A minibinder for a Desulfoluna P-II family nitrogen regulatory protein

A phenylalanine on a β-strand, surrounded by methionine, leucine and valine side chains, marks the binding site on this P-II family nitrogen regulatory protein from Desulfoluna. The binder is a helical miniprotein of 76 residues. All structures and binding outcomes described here are computed, and none has been measured.

Target sequence: MYLMMVVVQSEETADELITGFMDLGVTMSTVVDATDALEIISHHVPLFAGFRLMAGGGITRSRAIFSIVESDALLTRLKKFIGRTISGGREERGFYTVTPMTEGGPLSSLI

Starting binder sequence: NNSAEGMSRDEIALLASAIQQYIQSPQFKQQLEQGLEYLKENGLDNPDVVRQVRREFESFKDELEEHIAELEAMLN

In silico complex, binder last:
Amino acid sequence: MYLMMVVVQSEETADELITGFMDLGVTMSTVVDATDALEIISHHVPLFAGFRLMAGGGITRSRAIFSIVESDALLTRLKKFIGRTISGGREERGFYTVTPMTEGGPLSSLI
Amino acid sequence: NNSAEGMSRDEIALLASAIQQYIQSPQFKQQLEQGLEYLKENGLDNPDVVRQVRREFESFKDELEEHIAELEAMLN
Repeated sequence: MYLMMVVVQSEETADELITGFMDLGVTMSTVVDATDALEIISHHVPLFAGFRLMAGGGITRSRAIFSIVESDALLTRLKKFIGRTISGGREERGFYTVTPMTEGGPLSSLI
Repeated sequence: NNSAEGMSRDEIALLASAIQQYIQSPQFKQQLEQGLEYLKENGLDNPDVVRQVRREFESFKDELEEHIAELEAMLN
């Protein structure tokens, strides 16, 4: 079981990812507004050229999507979906992480 | 927040716990270190940029802690 975090610089991309994640079977997700955070970190690959794509030059509207991913198969499908979503003619700066959870489950499982 | 509206109390608790484990993990700290190393390897690591990256990372951690508190409040 994994916690996947996806950080994107666009509300539209975040909404599209959330919708697609639900369609792929993600049931546990939350969204954190990261507007003032992670701009430079989220550009781990591209140089300052990425800033030219953020019209207005002002505050970015970053979103961090946290999802619990229950299997490796689902994780693989989510990664492919993210890749398709960001390659659809949109130039999105962002990053993702996958963190293995040591243990987790509903409290009812401990009865 | 819209993502929490369809979740049970157990699911909300699990998600809050997962985010808390993430921010306490070596993986979370490594993200900052990887970002700083990327800047250094590409000659982008002037002191002002490094300070901004560190500040942004700390601000992100604070936002995550606030969000965990919001999720935990839904469990009352």

The binder's first and third helices lie across the target's sheet around Phe66, and the third also reaches the segment near target Ile40. Each trial is compared with the parent, the best design up to that point, beginning with the starting sequence. Substitutions are always in the binder.

(1) Glutamate 11 to isoleucine, together with tyrosine 22 to glutamine, makes the modelled interaction much weaker, and no reliable complex is predicted. In the parent, Glu11 rests on target Met28, and the Tyr22 ring covers target Leu3, Met5 and Phe66. Glutamine is probably poor cover for that nonpolar patch, although either substitution could be responsible.

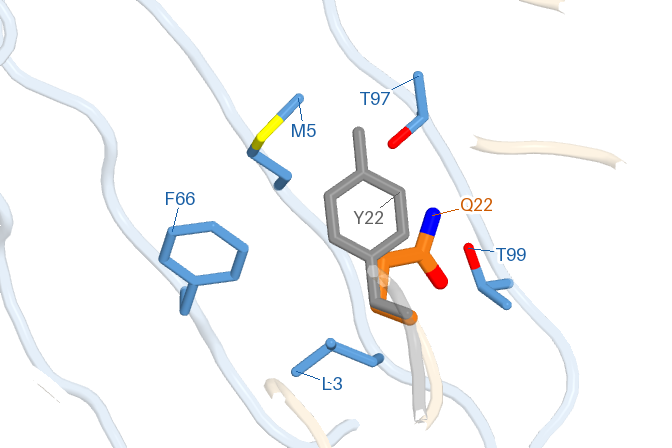
Tyrosine 22 to glutamine, laid onto the parent's pose near target Leu3, Met5 and Phe66, with the old side chain gray, the new one orange and target residues blue. These views use one predicted model apiece and draw its polar contacts as dashes; the text follows the consensus of the predictions, so the two can differ.

(2) Leucine 39 to methionine leaves the modelled interaction essentially unchanged. Neither side chain, on the second helix, touches the target consistently. A hydrogen bond from binder Ser3 to target Thr30 disappears at no evident cost. The parent is kept.

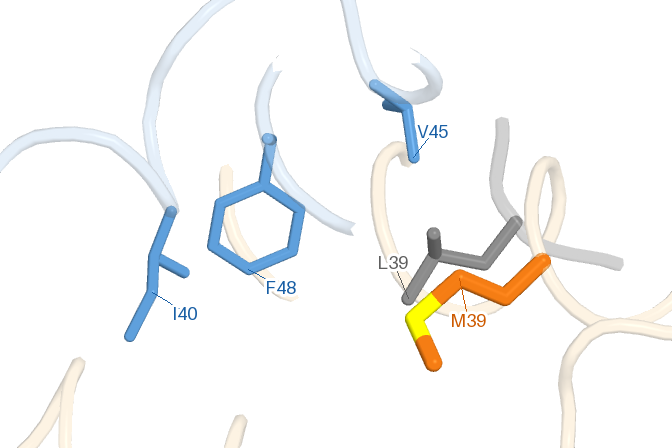
Leucine 39 to methionine, with target Ile40, Val45 and Phe48.

(3) With tyrosine 38 to phenylalanine, the modelled interaction holds steady. Tyrosine only grazes the target from His43 to Pro46, whereas phenylalanine settles against Pro46, and other contacts nearby come and go. The hydroxyl appears dispensable, but its removal is not carried forward.

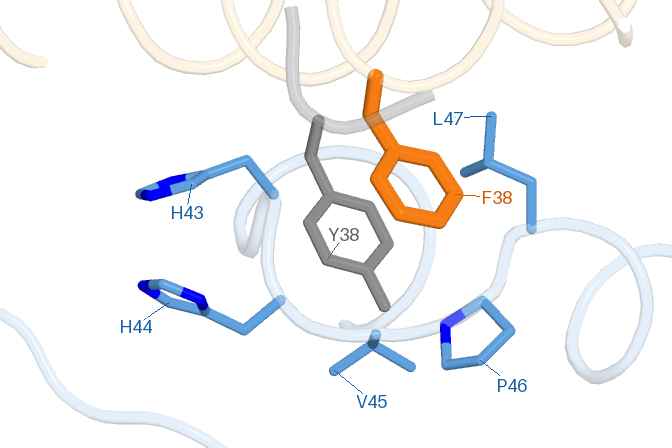
Tyrosine 38 to phenylalanine, beside target residues His43 to Leu47.

(4) Combining leucine 15 to lysine with histidine 67 to tyrosine greatly weakens the modelled interaction, leaving the binder's placement uncertain. Leu15 lies against target Ser29, Thr30 and Ile68, while His67 hydrogen-bonds to target Thr30 and touches Val32. Burying a charge and enlarging a hydrogen-bonding ring could both be costly, and the trial does not separate them.

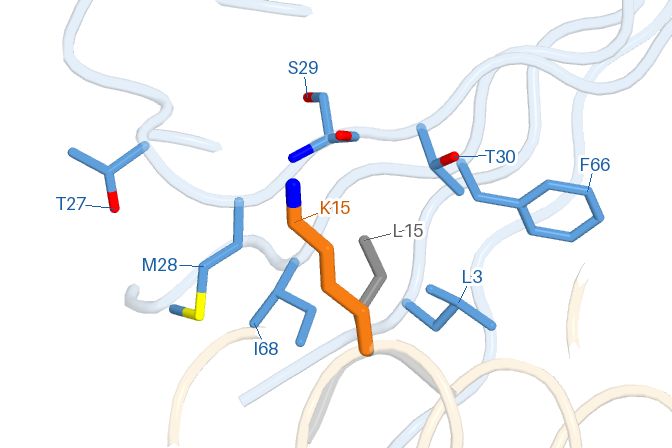
Leucine 15 to lysine, laid onto the parent's pose near target Ser29, Thr30 and Ile68.

(5) Glutamate 11 to methionine gives a weaker modelled interaction. Both side chains lie against target Met28, so the contacts do not explain the loss. A nonpolar neighbour is evidently not reason enough to make this position hydrophobic.

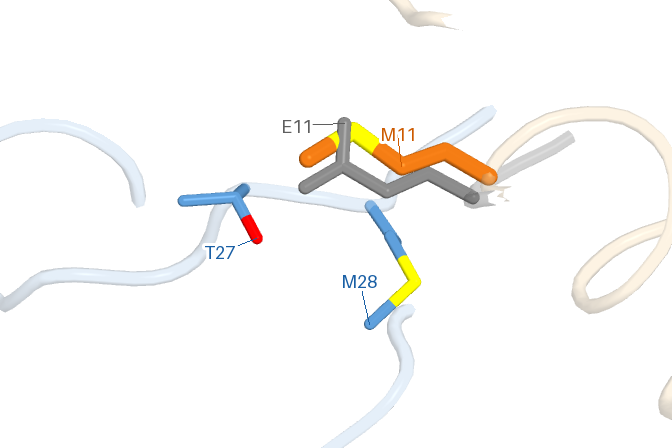
Glutamate 11 to methionine, with target Thr27 and Met28.

(6) When leucine 44 to phenylalanine accompanies leucine 64 to histidine, the modelled interaction gets far weaker and no dependable arrangement emerges. Leu44, in a loop, merely brushes target Leu47, but Leu64 sits on target Val32 and Phe66. A polar ring on that hydrophobic surface is the likelier cause, though it is not tested alone.

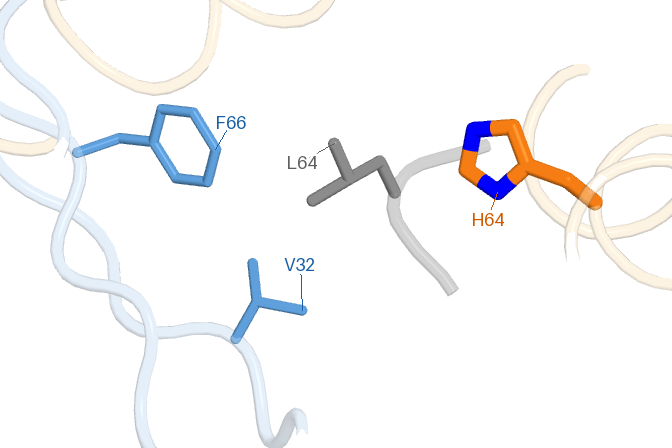
Leucine 64 to histidine, laid onto the parent's pose by target Val32 and Phe66.

(7) Glutamate 56 to leucine makes no appreciable difference to the modelled interaction. Glutamate touches target Ala37 and hydrogen-bonds to the backbone of target Glu39 and Ile40, whereas leucine leans on target Asp36, Glu39 and Ile40. The new packing may offset the lost bonds, or those bonds may contribute little. The parent stands.

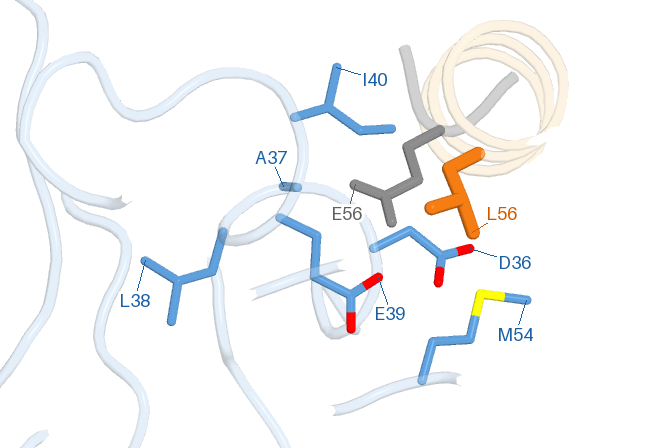
Glutamate 56 to leucine, with target Asp36, Ala37, Glu39 and Ile40.

(8) The modelled interaction is weaker with tyrosine 38 to tryptophan plus leucine 64 to phenylalanine. Trp38 meets target Pro46. Phe64 keeps leucine's partners, target Val32 and Phe66, and extends to target Met5 and Ala64, while binder Phe60 loses Met5. The larger ring may crowd its neighbour, but the tryptophan could also be at fault.

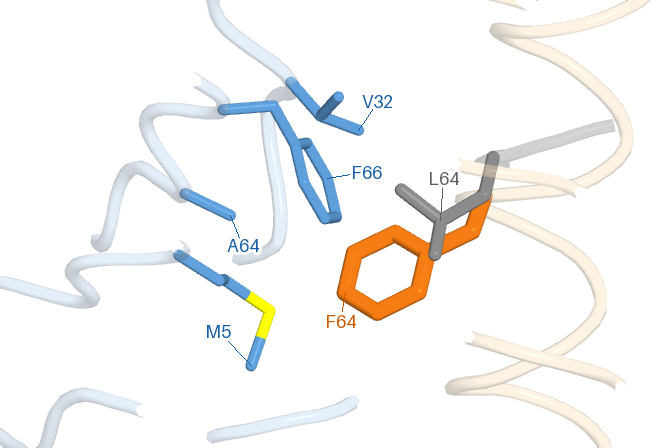
Leucine 64 to phenylalanine, among target Met5, Val32, Ala64 and Phe66.

(9) Leucine 15 to tyrosine weakens the modelled interaction, and the predicted complex becomes unreliable. The space that leucine fills beside target Ser29, Thr30 and Ile68 probably suits a compact nonpolar side chain. That would also fit the result with lysine in trial 4.

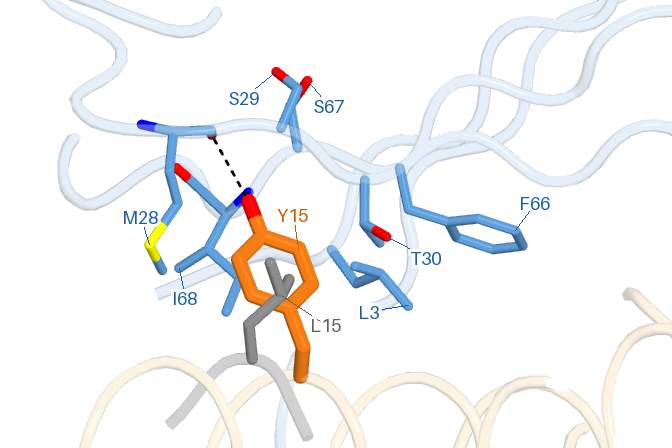
Leucine 15 to tyrosine, with target Ser29, Thr30, Phe66 and Ile68.

(10) Glutamate 11 to serine, paired with histidine 67 to asparagine, yields a weaker modelled interaction with no well-defined placement. Both side chains shrink. Serine may fall short of target Met28, and asparagine, although able to hydrogen-bond, lacks the ring that rests on target Thr30 and Val32. Their separate effects are unknown.

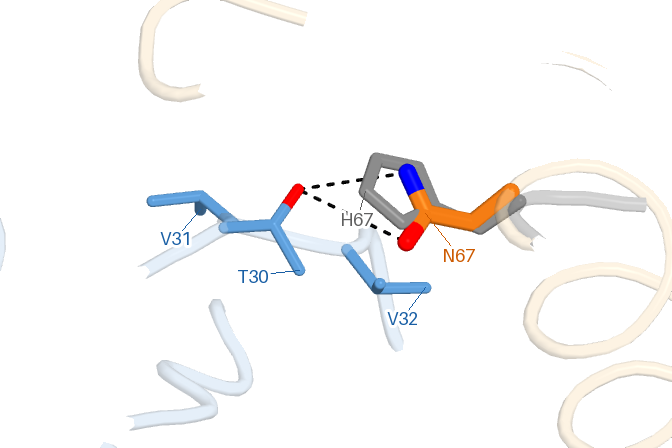
Histidine 67 to asparagine, beside target Thr30, Val31 and Val32.

(11) Histidine 67 to methionine, on its own, makes the modelled interaction far weaker, and the binder finds no convincing position. Methionine can cover nonpolar surface but is a poor hydrogen-bonding partner for target Thr30. Taken with the tyrosine and asparagine variants, this suggests that histidine's shape and polarity both matter.

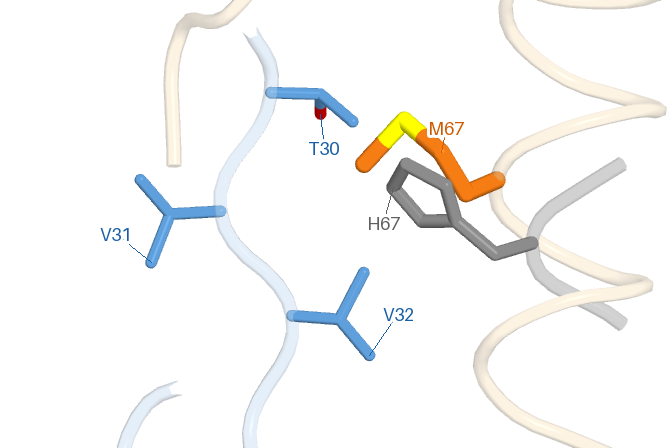
Histidine 67 to methionine, beside target Thr30, Val31 and Val32.

(12) Under glutamate 56 to isoleucine and phenylalanine 60 to methionine, the modelled interaction gets weaker and the geometry is uncertain. Isoleucine cannot make glutamate's hydrogen bonds to the target backbone, and methionine replaces a ring lying against target Met5, Ala34 and Leu38. Since position 56 tolerates leucine, the lost ring is the more plausible cause, although isoleucine's branching could matter too.

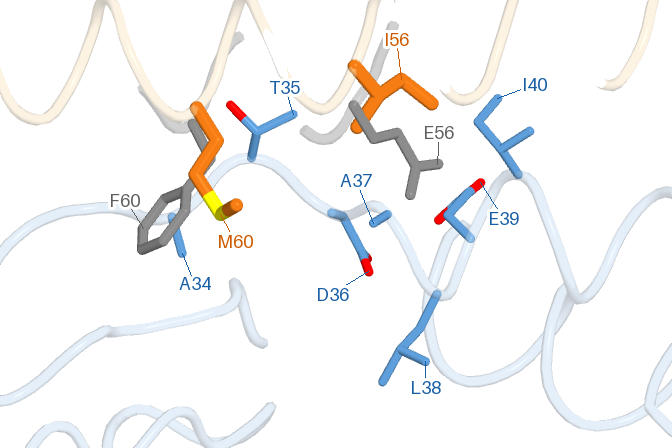
Glutamate 56 to isoleucine and phenylalanine 60 to methionine, along target residues Ala34 to Ile40.

(13) Leucine 64 to isoleucine makes the modelled interaction much stronger. Isoleucine stays on target Phe66 and gives up target Val32. Elsewhere, binder Ile19 gains target Leu3 and binder Tyr22 hydrogen-bonds to target Thr97, while the bond from binder Ser3 to target Thr30 is lost. Moving the branch closer to the backbone, with no change in size, may let the first helix sit better on the sheet. This variant becomes the parent.

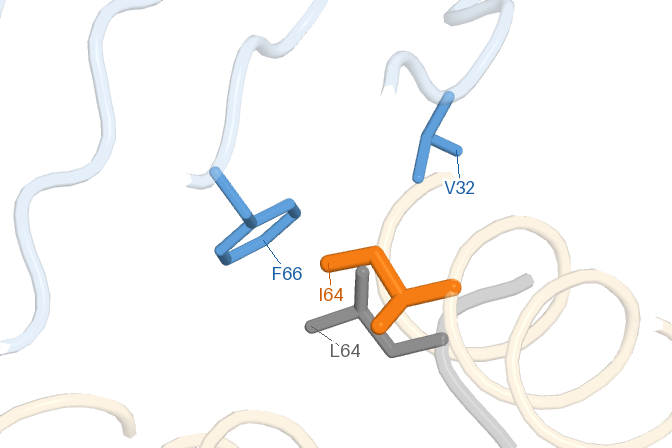
Leucine 64 to isoleucine, with target Val32 and Phe66.

(14) Tyrosine 38 to serine, with isoleucine 64 to leucine, leaves the modelled interaction much weaker. Tyr38 now lies against target His43 and Pro46, whereas serine hardly reaches His43. Leu64 regains target Val32, and the new contacts of binder Ile19 and Tyr22 vanish. Undoing trial 13 could account for the loss, so serine's share is unclear.

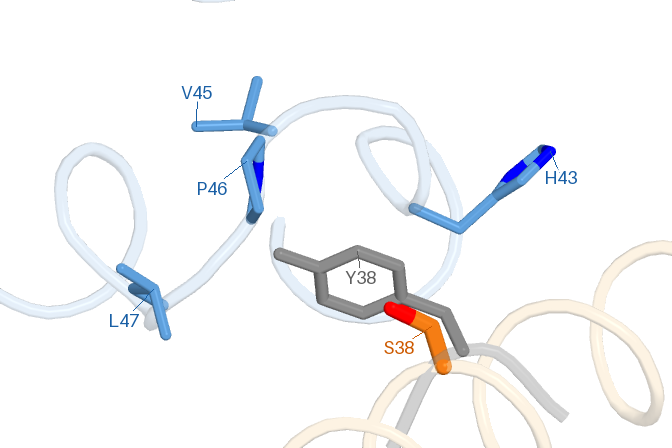
Tyrosine 38 to serine, with target His43, Val45 and Pro46.

(15) A weaker modelled interaction follows glutamate 56 to aspartate plus phenylalanine 57 to leucine. In this parent, Glu56 only skims the target and Phe57 has no persistent contact with it. Asp56 touches target Ala37 and Ile40, and Leu57 reaches target Ile41. Binder Phe60 trades target Ala64 for Ile41, and binder Gln31 gains target Thr97. These contacts offer no clear explanation for the decline.

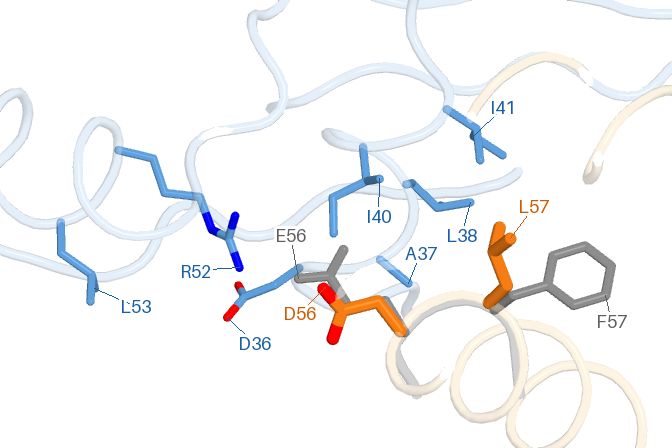
Glutamate 56 to aspartate and phenylalanine 57 to leucine, near target Ala37, Ile40 and Ile41.

(16) Phenylalanine 57 to leucine alone sharply weakens the modelled interaction, and no trustworthy complex results. Because Phe57 has no lasting target contact in the parent, its role may be to support the binder's own helices or the neighbouring Phe60. Why the loss is milder alongside Asp56 is unclear.

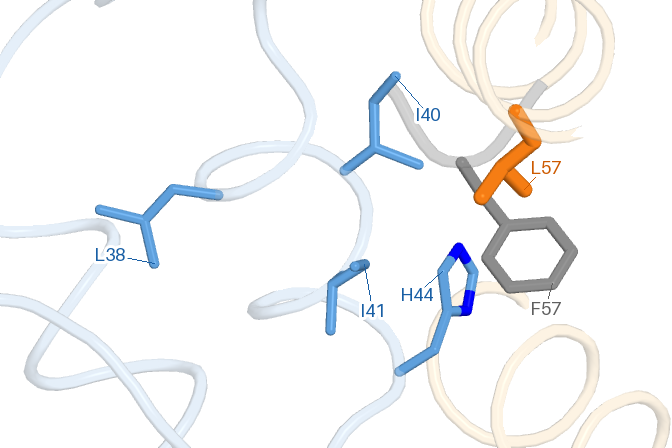
Phenylalanine 57 to leucine, with target Leu38, Ile40, Ile41 and His44.

(17) Isoleucine 19 to methionine and tyrosine 22 to valine together weaken the modelled interaction. Met19 keeps target Phe66 but exchanges target Leu3 for Thr30. Val22 touches target Leu3 and Thr99, giving up Met5, Phe66 and the hydrogen bond to Thr97. Binder Phe28 moves onto target Met5, and binder Ser3 and Gln31 also gain contacts. These probably fail to replace the original cover of the sheet, though neither substitution is isolated.

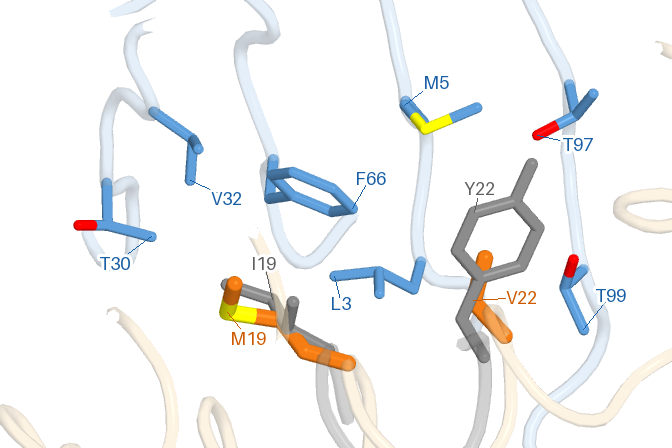
Tyrosine 22 to valine and isoleucine 19 to methionine, over target Leu3, Met5, Phe66 and Thr97.

(18) After glutamate 56 to histidine, the modelled interaction is about as strong as before. Histidine replaces glancing contacts with closer ones to target Asp36, Glu39, Ile40 and Leu53, and binder Phe57 reaches target Ile40. Binder Tyr22 loses its bond to target Thr97, and binder Tyr38 leaves target Pro46. Gains and losses may cancel, and the parent is retained.

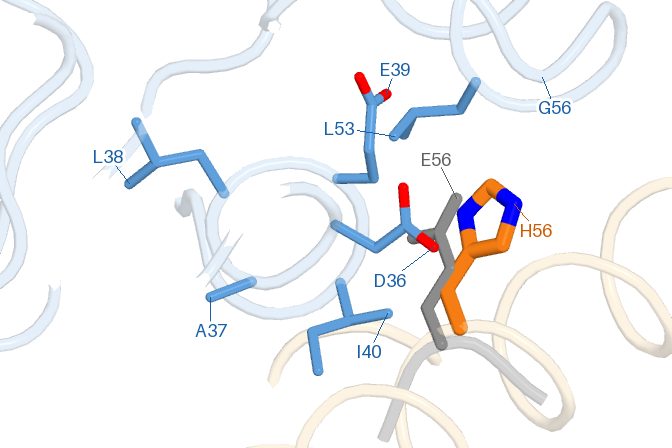
Glutamate 56 to histidine, with target Asp36, Glu39, Ile40 and Leu53.

(19) Glutamate 11 to glutamine, combined with glutamate 56 to histidine, makes the modelled interaction stronger. Gln11 stays on target Met28, and His56 now lies against target Thr35 and Leu53. Binder Glu63 gains a salt bridge to target Arg61, while binder Tyr38 leaves target Pro46. Histidine alone makes no difference, which points to glutamine or to the pairing. Glutamine keeps glutamate's length and polarity without its charge, which may suit the edge of a nonpolar patch better than methionine does. Both substitutions are kept.

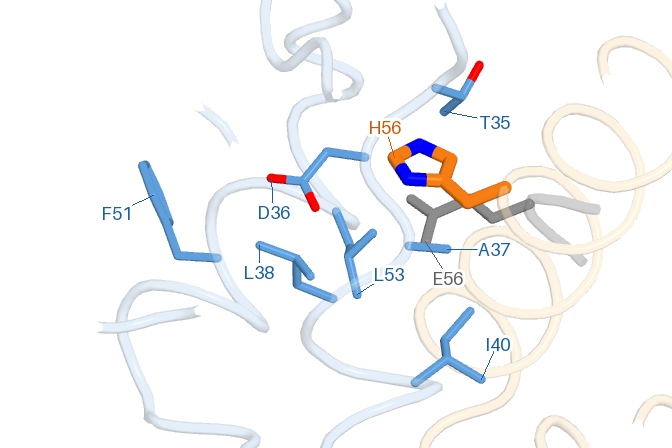
Glutamate 56 to histidine, with target Thr35, Ile40 and Leu53.

The best design overall comes from trial 19 and differs from the start by Gln11, His56 and Ile64. Its modelled interaction is much stronger than that of the starting design, and its interface is predicted with confidence.

Final binder sequence: NNSAEGMSRDQIALLASAIQQYIQSPQFKQQLEQGLEYLKENGLDNPDVVRQVRRHFESFKDEIEEHIAELEAMLN

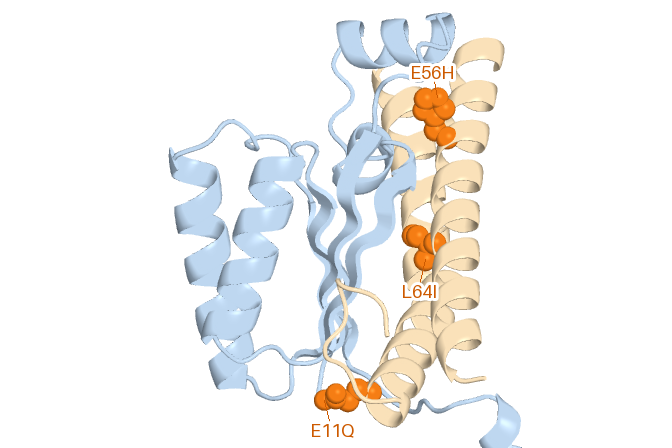
The final complex, with the target pale blue, the binder pale orange and the side chains that differ from the start as orange spheres.

For this target, the predictions favor closely fitted nonpolar cover of the sheet around Leu3, Met5, Phe66 and Ile68. In the binder, that means isoleucine at 64 against target Phe66, leucine at 15 against target Ile68, and histidine at 67 to hydrogen-bond with target Thr30. Phenylalanine is preferred at 57, even without steady target contact. Binder Ile19, Tyr22 and Phe60 also carry the interface and appear worth keeping, though they are changed only in paired substitutions.

Toward the edges, the predictions favor glutamine at binder position 11, beside target Met28, when histidine occupies 56. In that setting binder Glu63 pairs with target Arg61 and hydrogen-bonds to target Thr35. Binder positions 38, 39 and 56 accept some substitutions with little effect. The changes to avoid are methionine at 11 or 67, tyrosine at 15 and leucine at 57, and, on less direct evidence, charge at 15, smaller side chains at 22 and rings at 64.